A tryptophan exposed on a strand, with arginines close by, gives this site its character: a flat aromatic surface set among positive charges. It belongs to the Polycomb protein SCMH1 of the common carp, *Cyprinus carpio*, and the sequence used here may be a single domain of it. The binder is a 66-residue minibinder. Every structure and every effect on binding described here comes from a prediction model, not from a laboratory test.

Target sequence: TLSQIPQQGHLHWEKYLKETGAVAAPPHCFRQSTTPPVNEFKAGMKLEAQDPRNTTSTCIATVVGLTGSRLRLRLDGSDNKNDFWRLVDSSEIQPIGNCEKNGGMLQPPLGEKYNKLFPQL

Starting binder sequence: MKRRFTVTETVPLGDDEQAVLNTVFNLIRTIEEEPRFGKNYILIEELIAPDHERNVVIIKLVFEEQ

The two are predicted to dock like this:
Amino acid sequence: TLSQIPQQGHLHWEKYLKETGAVAAPPHCFRQSTTPPVNEFKAGMKLEAQDPRNTTSTCIATVVGLTGSRLRLRLDGSDNKNDFWRLVDSSEIQPIGNCEKNGGMLQPPLGEKYNKLFPQL
Amino acid sequence: MKRRFTVTETVPLGDDEQAVLNTVFNLIRTIEEEPRFGKNYILIEELIAPDHERNVVIIKLVFEEQ
Repeated sequence: TLSQIPQQGHLHWEKYLKETGAVAAPPHCFRQSTTPPVNEFKAGMKLEAQDPRNTTSTCIATVVGLTGSRLRLRLDGSDNKNDFWRLVDSSEIQPIGNCEKNGGMLQPPLGEKYNKLFPQL
Repeated sequence: MKRRFTVTETVPLGDDEQAVLNTVFNLIRTIEEEPRFGKNYILIEELIAPDHERNVVIIKLVFEEQ
């Protein structure tokens, strides 16, 4: 009787997985490309973004605007005249730390010097 | 292997942000309604960025076959 799925309509995943000897499929296995991603970004958040003027370079960027599934981004150290837009699920943006994890180095935006902008990296 | 194509367009620099986004929306809709591409391609990448040397906003869209 206790082997049944709970009758309350709430599933306690940890218990269920343990009882069935199973593991949850991790989020990276899922592709939901036909459903627009929820935009959970907020203005002021930091991320890593490809520099659109130097596409081999990854920079620190700040979210400075949001519209639907689009982000308005400003590379840290750049001015507002060079803001650009990307989709929230773009492969050209990544969480902070991703560049280092993959063996790369963050760069200043085109036309800026690294020691001015990113001394603590 | 999934095929991709890229569409690049420009609009004058200086239009307000919403006007640029509306232009991008209409461009995407036009491509989606093109019979040669139809429902088999989806937008996977979008860049909207200024080009101050040409005094334009660059719109780059990448579509991928499903």

The tryptophan is target W85. It lies in a strand with F84, R86 and L87, while R70 and R72 are also strand residues. Loops supply the rest of the site: P52 and R53, K81 to D83, and D89 to E92. In the starting model, the binder meets this surface with its first helix and second strand. On the helix, binder E17 pairs with target R72 and also contacts W85, and L21 rests on R70. On the strand, E45 and E46 form salt bridges with R86 and R70, L47 covers P52, F84 and R86, and I48 lies against W85 while its backbone hydrogen-bonds to the backbone of W85. At the far end, binder P50 touches N82, and H52 reaches K81 and N82.

The variant P35→A/N40→G/A49→V is favored by the calculation and becomes the template. Binder positions 35, at the helix end, and 40, in the following loop, have no steady target contact before or after. Position 49, on the second strand, does change: the small alanine only grazes P52, D83 and F84, whereas valine sits firmly against P52 and F84. The larger nonpolar side chain probably helps cover this patch. Elsewhere, L21 now reaches W85 and F25 reaches R70, while E17 gives up its contacts with W85. The three mutations arrive together, so their shares can't be separated.

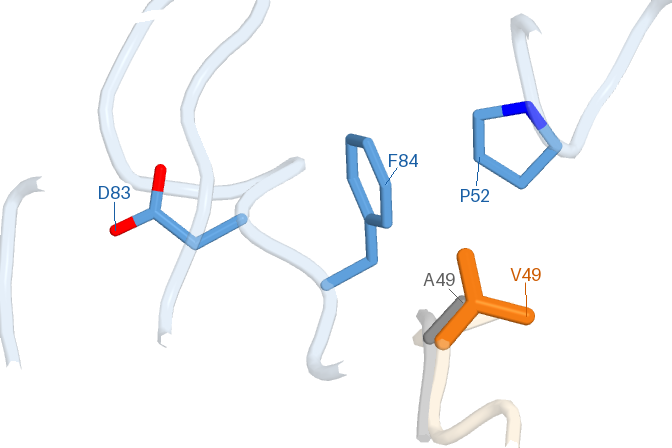
A49→V on the binder near target P52, D83 and F84, with the old side chain in gray, the new one in orange and target residues in blue. In every panel, a dashed line is a polar contact in that particular model; some don't hold up in repeat predictions, and the text doesn't count them.

I42→V/E46→D/V49→I is neutral by the calculation, and the template stays as it is. All three positions are on the binder's second strand. Residue 42 has no steady target contact with either side chain. At 46, aspartate keeps the salt bridge with target R70 and the packing against R70 and L87. At 49, isoleucine covers P52 and F84 just as valine does. The likely reason for the level result is that each replacement keeps the chemical character of the original, negative at 46 and nonpolar at 49.

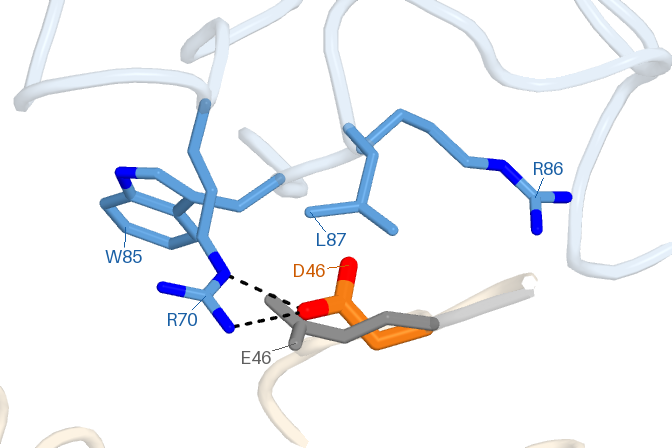
E46→D on the binder's second strand, shown with target R70, W85, R86 and L87.

The single mutation E45→L is strongly disfavored by the calculation, so the template is kept. In the template, binder E45 hydrogen-bonds to S90 and S91 of the target, including the backbone of S91, and packs on S90. Its negative charge also lies near that of target E92, an unfavorable neighbor it evidently tolerates. Leucine removes that repulsion, but it can't hydrogen-bond through its side chain, which probably costs more. The model doesn't settle on a reliable placement for this variant, so its new contacts can't be read.

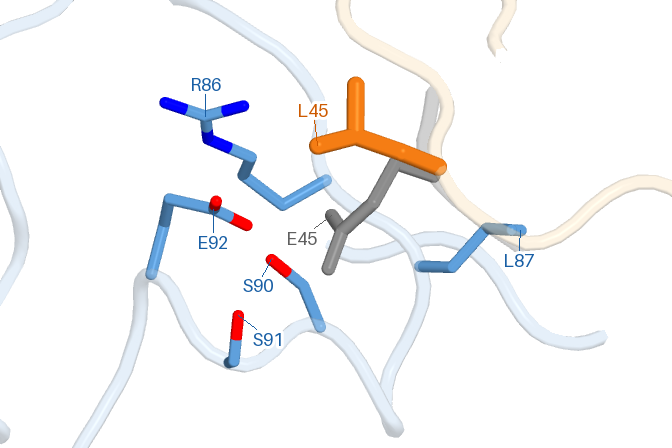
E45→L on the binder, shown with target R86, L87, S90, S91 and E92.

F25→Y/I48→W/P50→T is strongly disfavored by the calculation and is not carried forward. The mutations span two parts of the binder: helix residue F25 packs on target R70, while strand residues I48 and P50 pack on W85 and N82. I48 also has its backbone hydrogen bond to W85. With all three replaced, the predicted arrangement becomes unreliable. One plausible strain is the much bulkier tryptophan at 48, where isoleucine already lies against W85, but this variant can't show which mutation is responsible.

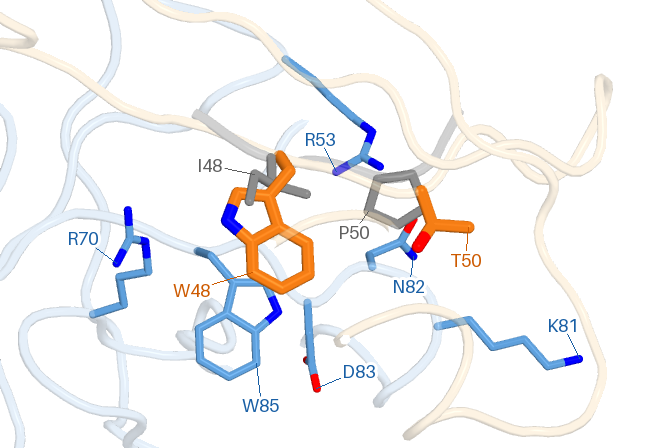
I48→W and P50→T on the binder's second strand, with target R53, R70, K81, N82, D83 and W85 among the residues drawn.

E45→M, a single mutation at a position already tested with leucine, is also strongly disfavored by the calculation, and the template stands. This time the model does offer a view of the new side chain: methionine makes only slight contact with target R86 and E92. The hydrogen bonds to S90 and S91 are gone, as is the packing on S90. Methionine is flexible and close to glutamate in length, so the missing carboxylate is the likelier problem.

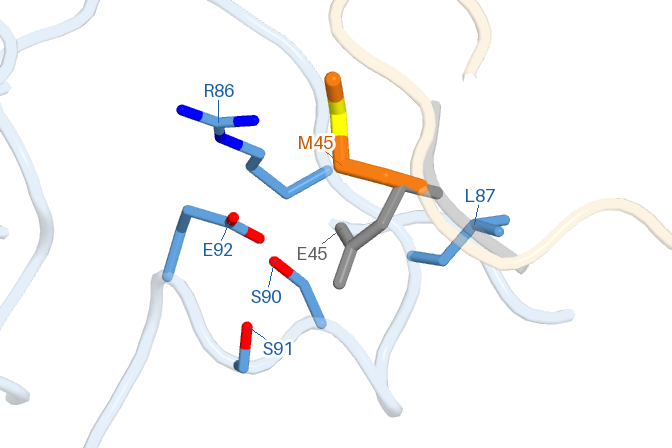
E45→M on the binder, shown with target R86, L87, S90, S91 and E92.

I48→L, tested alone, is strongly disfavored by the calculation and leaves the template unchanged. Position 48 is in the middle of the binder's contact strand, where isoleucine packs on target W85 and its backbone bonds to the backbone of W85. Leucine is just as nonpolar and has the same number of atoms, so greasiness alone doesn't seem to be enough. The difference in side-chain shape may matter here, though the model gives no dependable pose from which to check it.

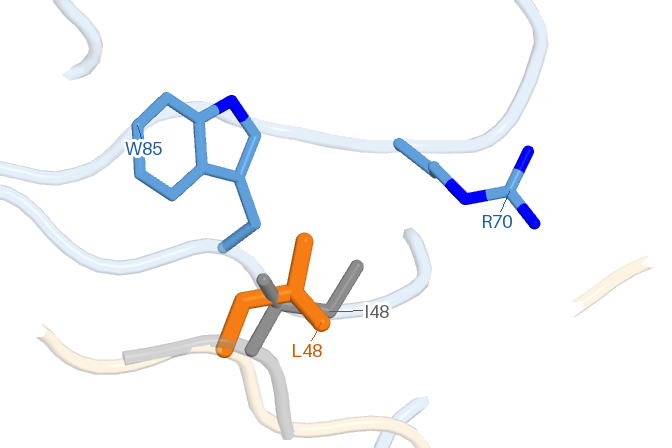
I48→L on the binder, shown with target R70 and W85.

K60→N is favored by the calculation, and the template now carries N60. This residue is on the binder's third strand, away from the interface, and neither lysine nor asparagine has a steady contact with the target. The contacts therefore don't explain the gain.

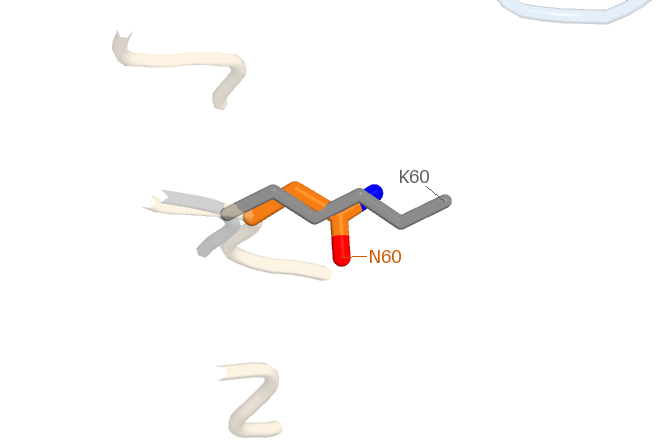
K60→N on the binder's third strand, with no target residue close enough to be drawn.

E17→Y/L47→Q/V49→F is strongly disfavored by the calculation, and the template is retained. In the template, helix residue E17 holds a salt bridge with target R72. L47 covers P52, F84 and R86, and V49 packs on P52 and F84. Tyrosine gives up the negative charge opposite R72, and glutamine puts a polar group where a nonpolar one had been, so either could plausibly contribute. The calculation finds no trustworthy placement for the combination, and the effect of phenylalanine at 49 can't be judged from it.

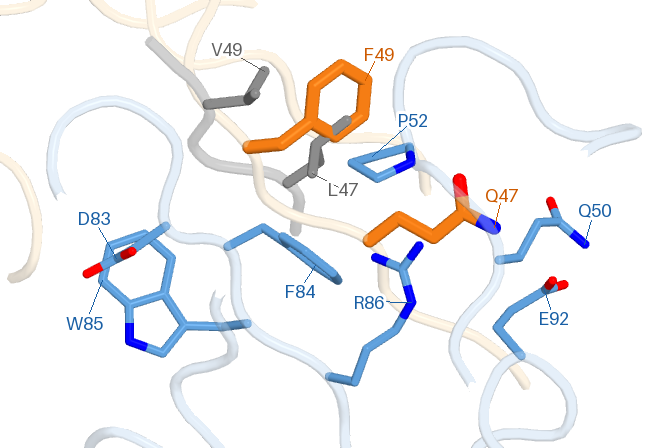
L47→Q and V49→F on the binder, with target P52, D83, F84, W85 and R86 among the residues drawn.

L13→M/F37→R/E46→L is neutral by the calculation, so the template doesn't change. Binder residues 13, in a loop, and 37, on the first helix, have no steady target contact in either version. At 46, leucine loses the salt bridge with R70 but packs on R70, W85, R86 and L87, a wider set than glutamate covers. H52 also gains a hydrogen bond to N82. Added nonpolar contact may offset the lost charge pairing, although the other two mutations could also be hiding an effect.

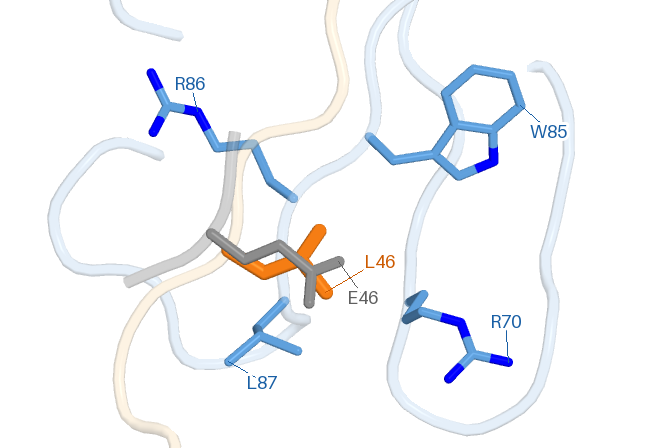
E46→L on the binder, shown with target R70, W85, R86 and L87.

E17→I/F25→Y/E45→D is strongly disfavored by the calculation, and the template holds. Isoleucine at 17 removes the negative partner of target R72. At 25, tyrosine adds a hydroxyl to the ring that packs on R70. Aspartate at 45 keeps the charge but is shorter than the glutamate that reaches S90 and S91. The loss of charge at 17 is a reasonable suspect, but the three effects can't be told apart, and the predicted pose is too uncertain to show what replaces the old contacts.

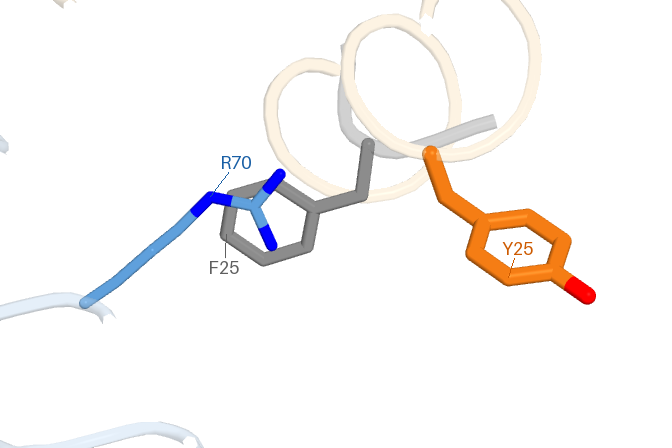
F25→Y on the binder's first helix near target R70, with the variant laid onto the earlier design's pose.

F25→K is strongly disfavored by the calculation as a single mutation, so F25 stays in the template. Phenylalanine packs on target R70, whereas lysine has no steady target contact. Its neighbors on the helix shift as well: E17 regains a hydrogen bond and packing with W85, while L21 moves its packing from W85 to R70. Those new contacts don't rescue the prediction. Swapping an aromatic ring for a positive charge beside an arginine is a likely cause, since like charges repel.

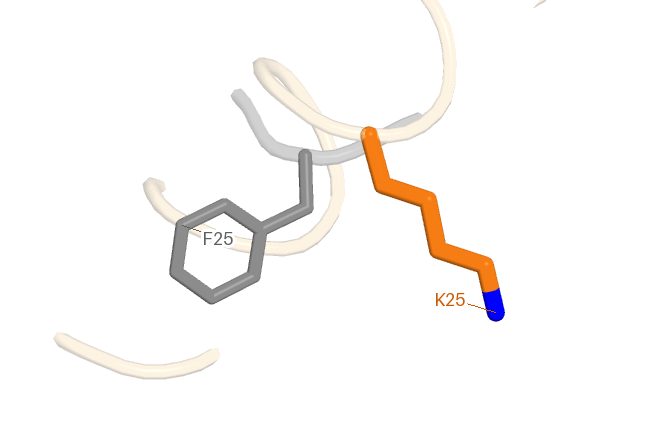
F25→K on the binder's first helix, with the old binder laid onto the new pose and no target residue close enough to be drawn.

T23→I is strongly disfavored by the calculation, and the template keeps its threonine. Position 23 is on the first helix, between contact residues L21 and F25, yet it has no steady target contact before or after the mutation. The contacts leave this large loss unexplained.

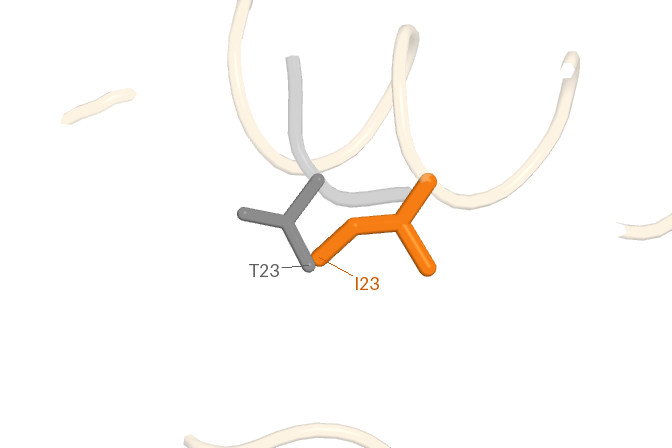
T23→I on the binder's first helix, with no target residue close enough to be drawn.

L43→F/I44→V/H52→F is strongly disfavored by the calculation, leaving the template in place. On the second strand, L43 packs on target L87, and I44 only brushes that same residue. In the loop beyond it, H52 packs on K81 and hydrogen-bonds to its backbone. Phenylalanine at 52 has no side-chain group able to make that bond, which may contribute to the loss. No dependable pose emerges, and the mutations remain untested one by one.

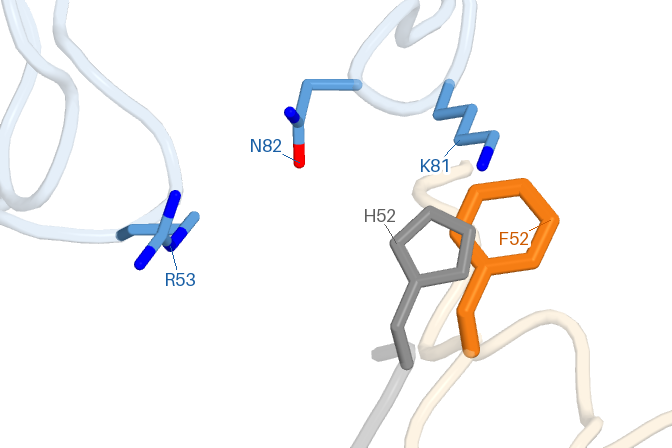
H52→F in the binder loop, shown with target R53, K81 and N82.

F25→W/E46→T/V49→L is strongly disfavored by the calculation and is set aside. The template has F25 on target R70, E46 paired with R70 and touching L87, and V49 against P52 and F84. Two of the three mutations therefore alter what R70 meets. Threonine is uncharged and short, so it can replace neither the salt bridge nor much of the packing, a possible source of trouble. The prediction is too unsure to divide the loss among the three.

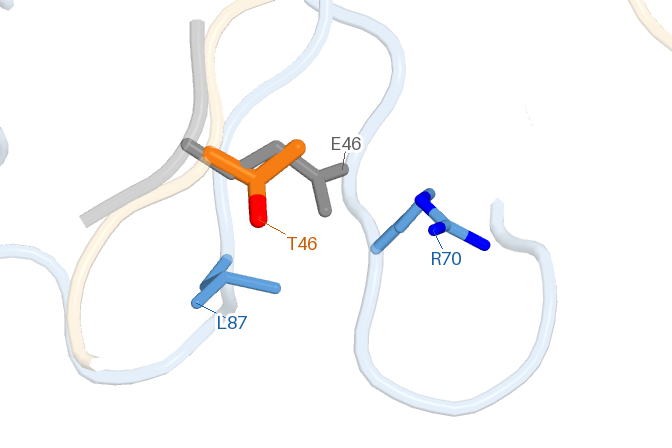
E46→T on the binder near target R70 and L87, with the variant laid onto the earlier design's pose.

E46→R/L47→Q/I48→T is strongly disfavored by the calculation, and the template remains. It changes three neighboring residues on the contact strand. Arginine at 46 replaces the negative partner of target R70 with another positive charge. Glutamine and threonine then make the strand more polar where L47 covers P52, F84 and R86 and where I48 packs on W85. Charge repulsion and lost nonpolar cover both fit the result, but neither is isolated, and the modelled pose is unreliable.

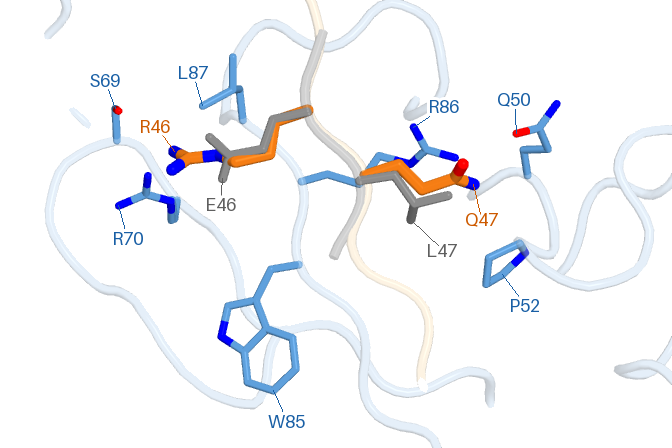
E46→R and L47→Q on the binder, with target P52, R70, W85, R86 and L87 among the residues drawn, and the variant laid onto the earlier design's pose.

L13→I/F37→R/V49→F is favored by the calculation and becomes the template. Residues 13 and 37 still have no steady target contact. At 49, phenylalanine keeps the packing on P52 and F84 and adds R53. E45 also regains a salt bridge with target R86. The broader aromatic side chain probably covers more of the patch around P52, though the gain belongs to the set of three.

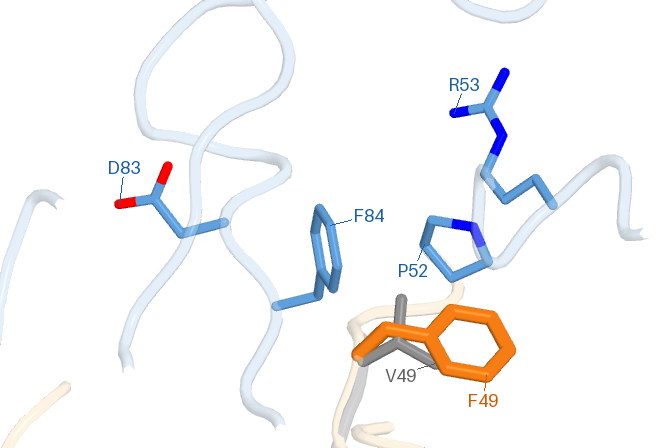
V49→F on the binder's second strand, shown with target P52, R53, D83 and F84.

This last variant is the best design overall, and the calculation strongly favors it over the starting one. It differs at six positions: I13, A35, R37, G40, F49 and N60.

Final binder sequence: MKRRFTVTETVPIGDDEQAVLNTVFNLIRTIEEEARRGKGYILIEELIFPDHERNVVIINLVFEEQ

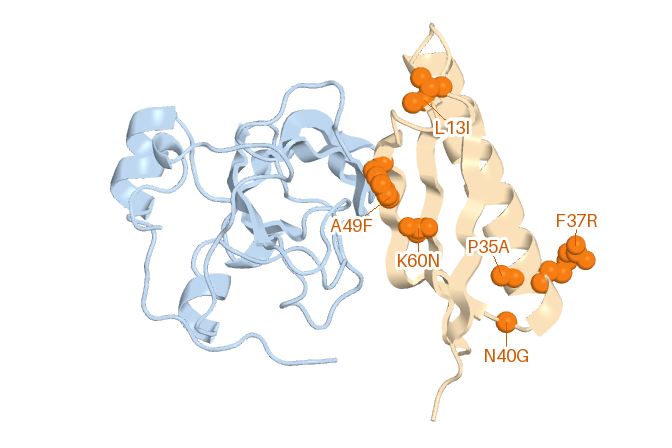
The whole final complex, with the target in pale blue, the binder in pale orange and the side chains that differ from the start as orange spheres.

The predictions favor a binder that meets W85 with a closely fitted nonpolar strand and answers the surrounding arginines and serines with well-placed acids. The clearest demands come from single mutations. Position 45 needs glutamate to reach S90 and S91, since leucine and methionine both fail there; aspartate is seen only in a disfavored combination. Position 48 needs isoleucine against W85, as even leucine is disfavored. Position 25 needs an aromatic side chain on R70 rather than a positive charge, and phenylalanine is the safest choice, because tyrosine and tryptophan appear only in disfavored groups.

Other lessons are softer. Position 49 suits a nonpolar side chain against P52 and F84: valine and phenylalanine both appear in favored sets, although phenylalanine and leucine also appear in disfavored ones. Position 46 seems more forgiving, accepting glutamate, aspartate or leucine, while arginine and threonine occur only in disfavored sets. It is prudent to keep E17 for R72, L47 for P52, F84 and R86, L43 for L87, P50 for N82 and H52 for K81, though none of these is tested alone. Finally, residues without target contact aren't automatically free to change: K60→N is favored and T23→I strongly disfavored, and the interface explains neither.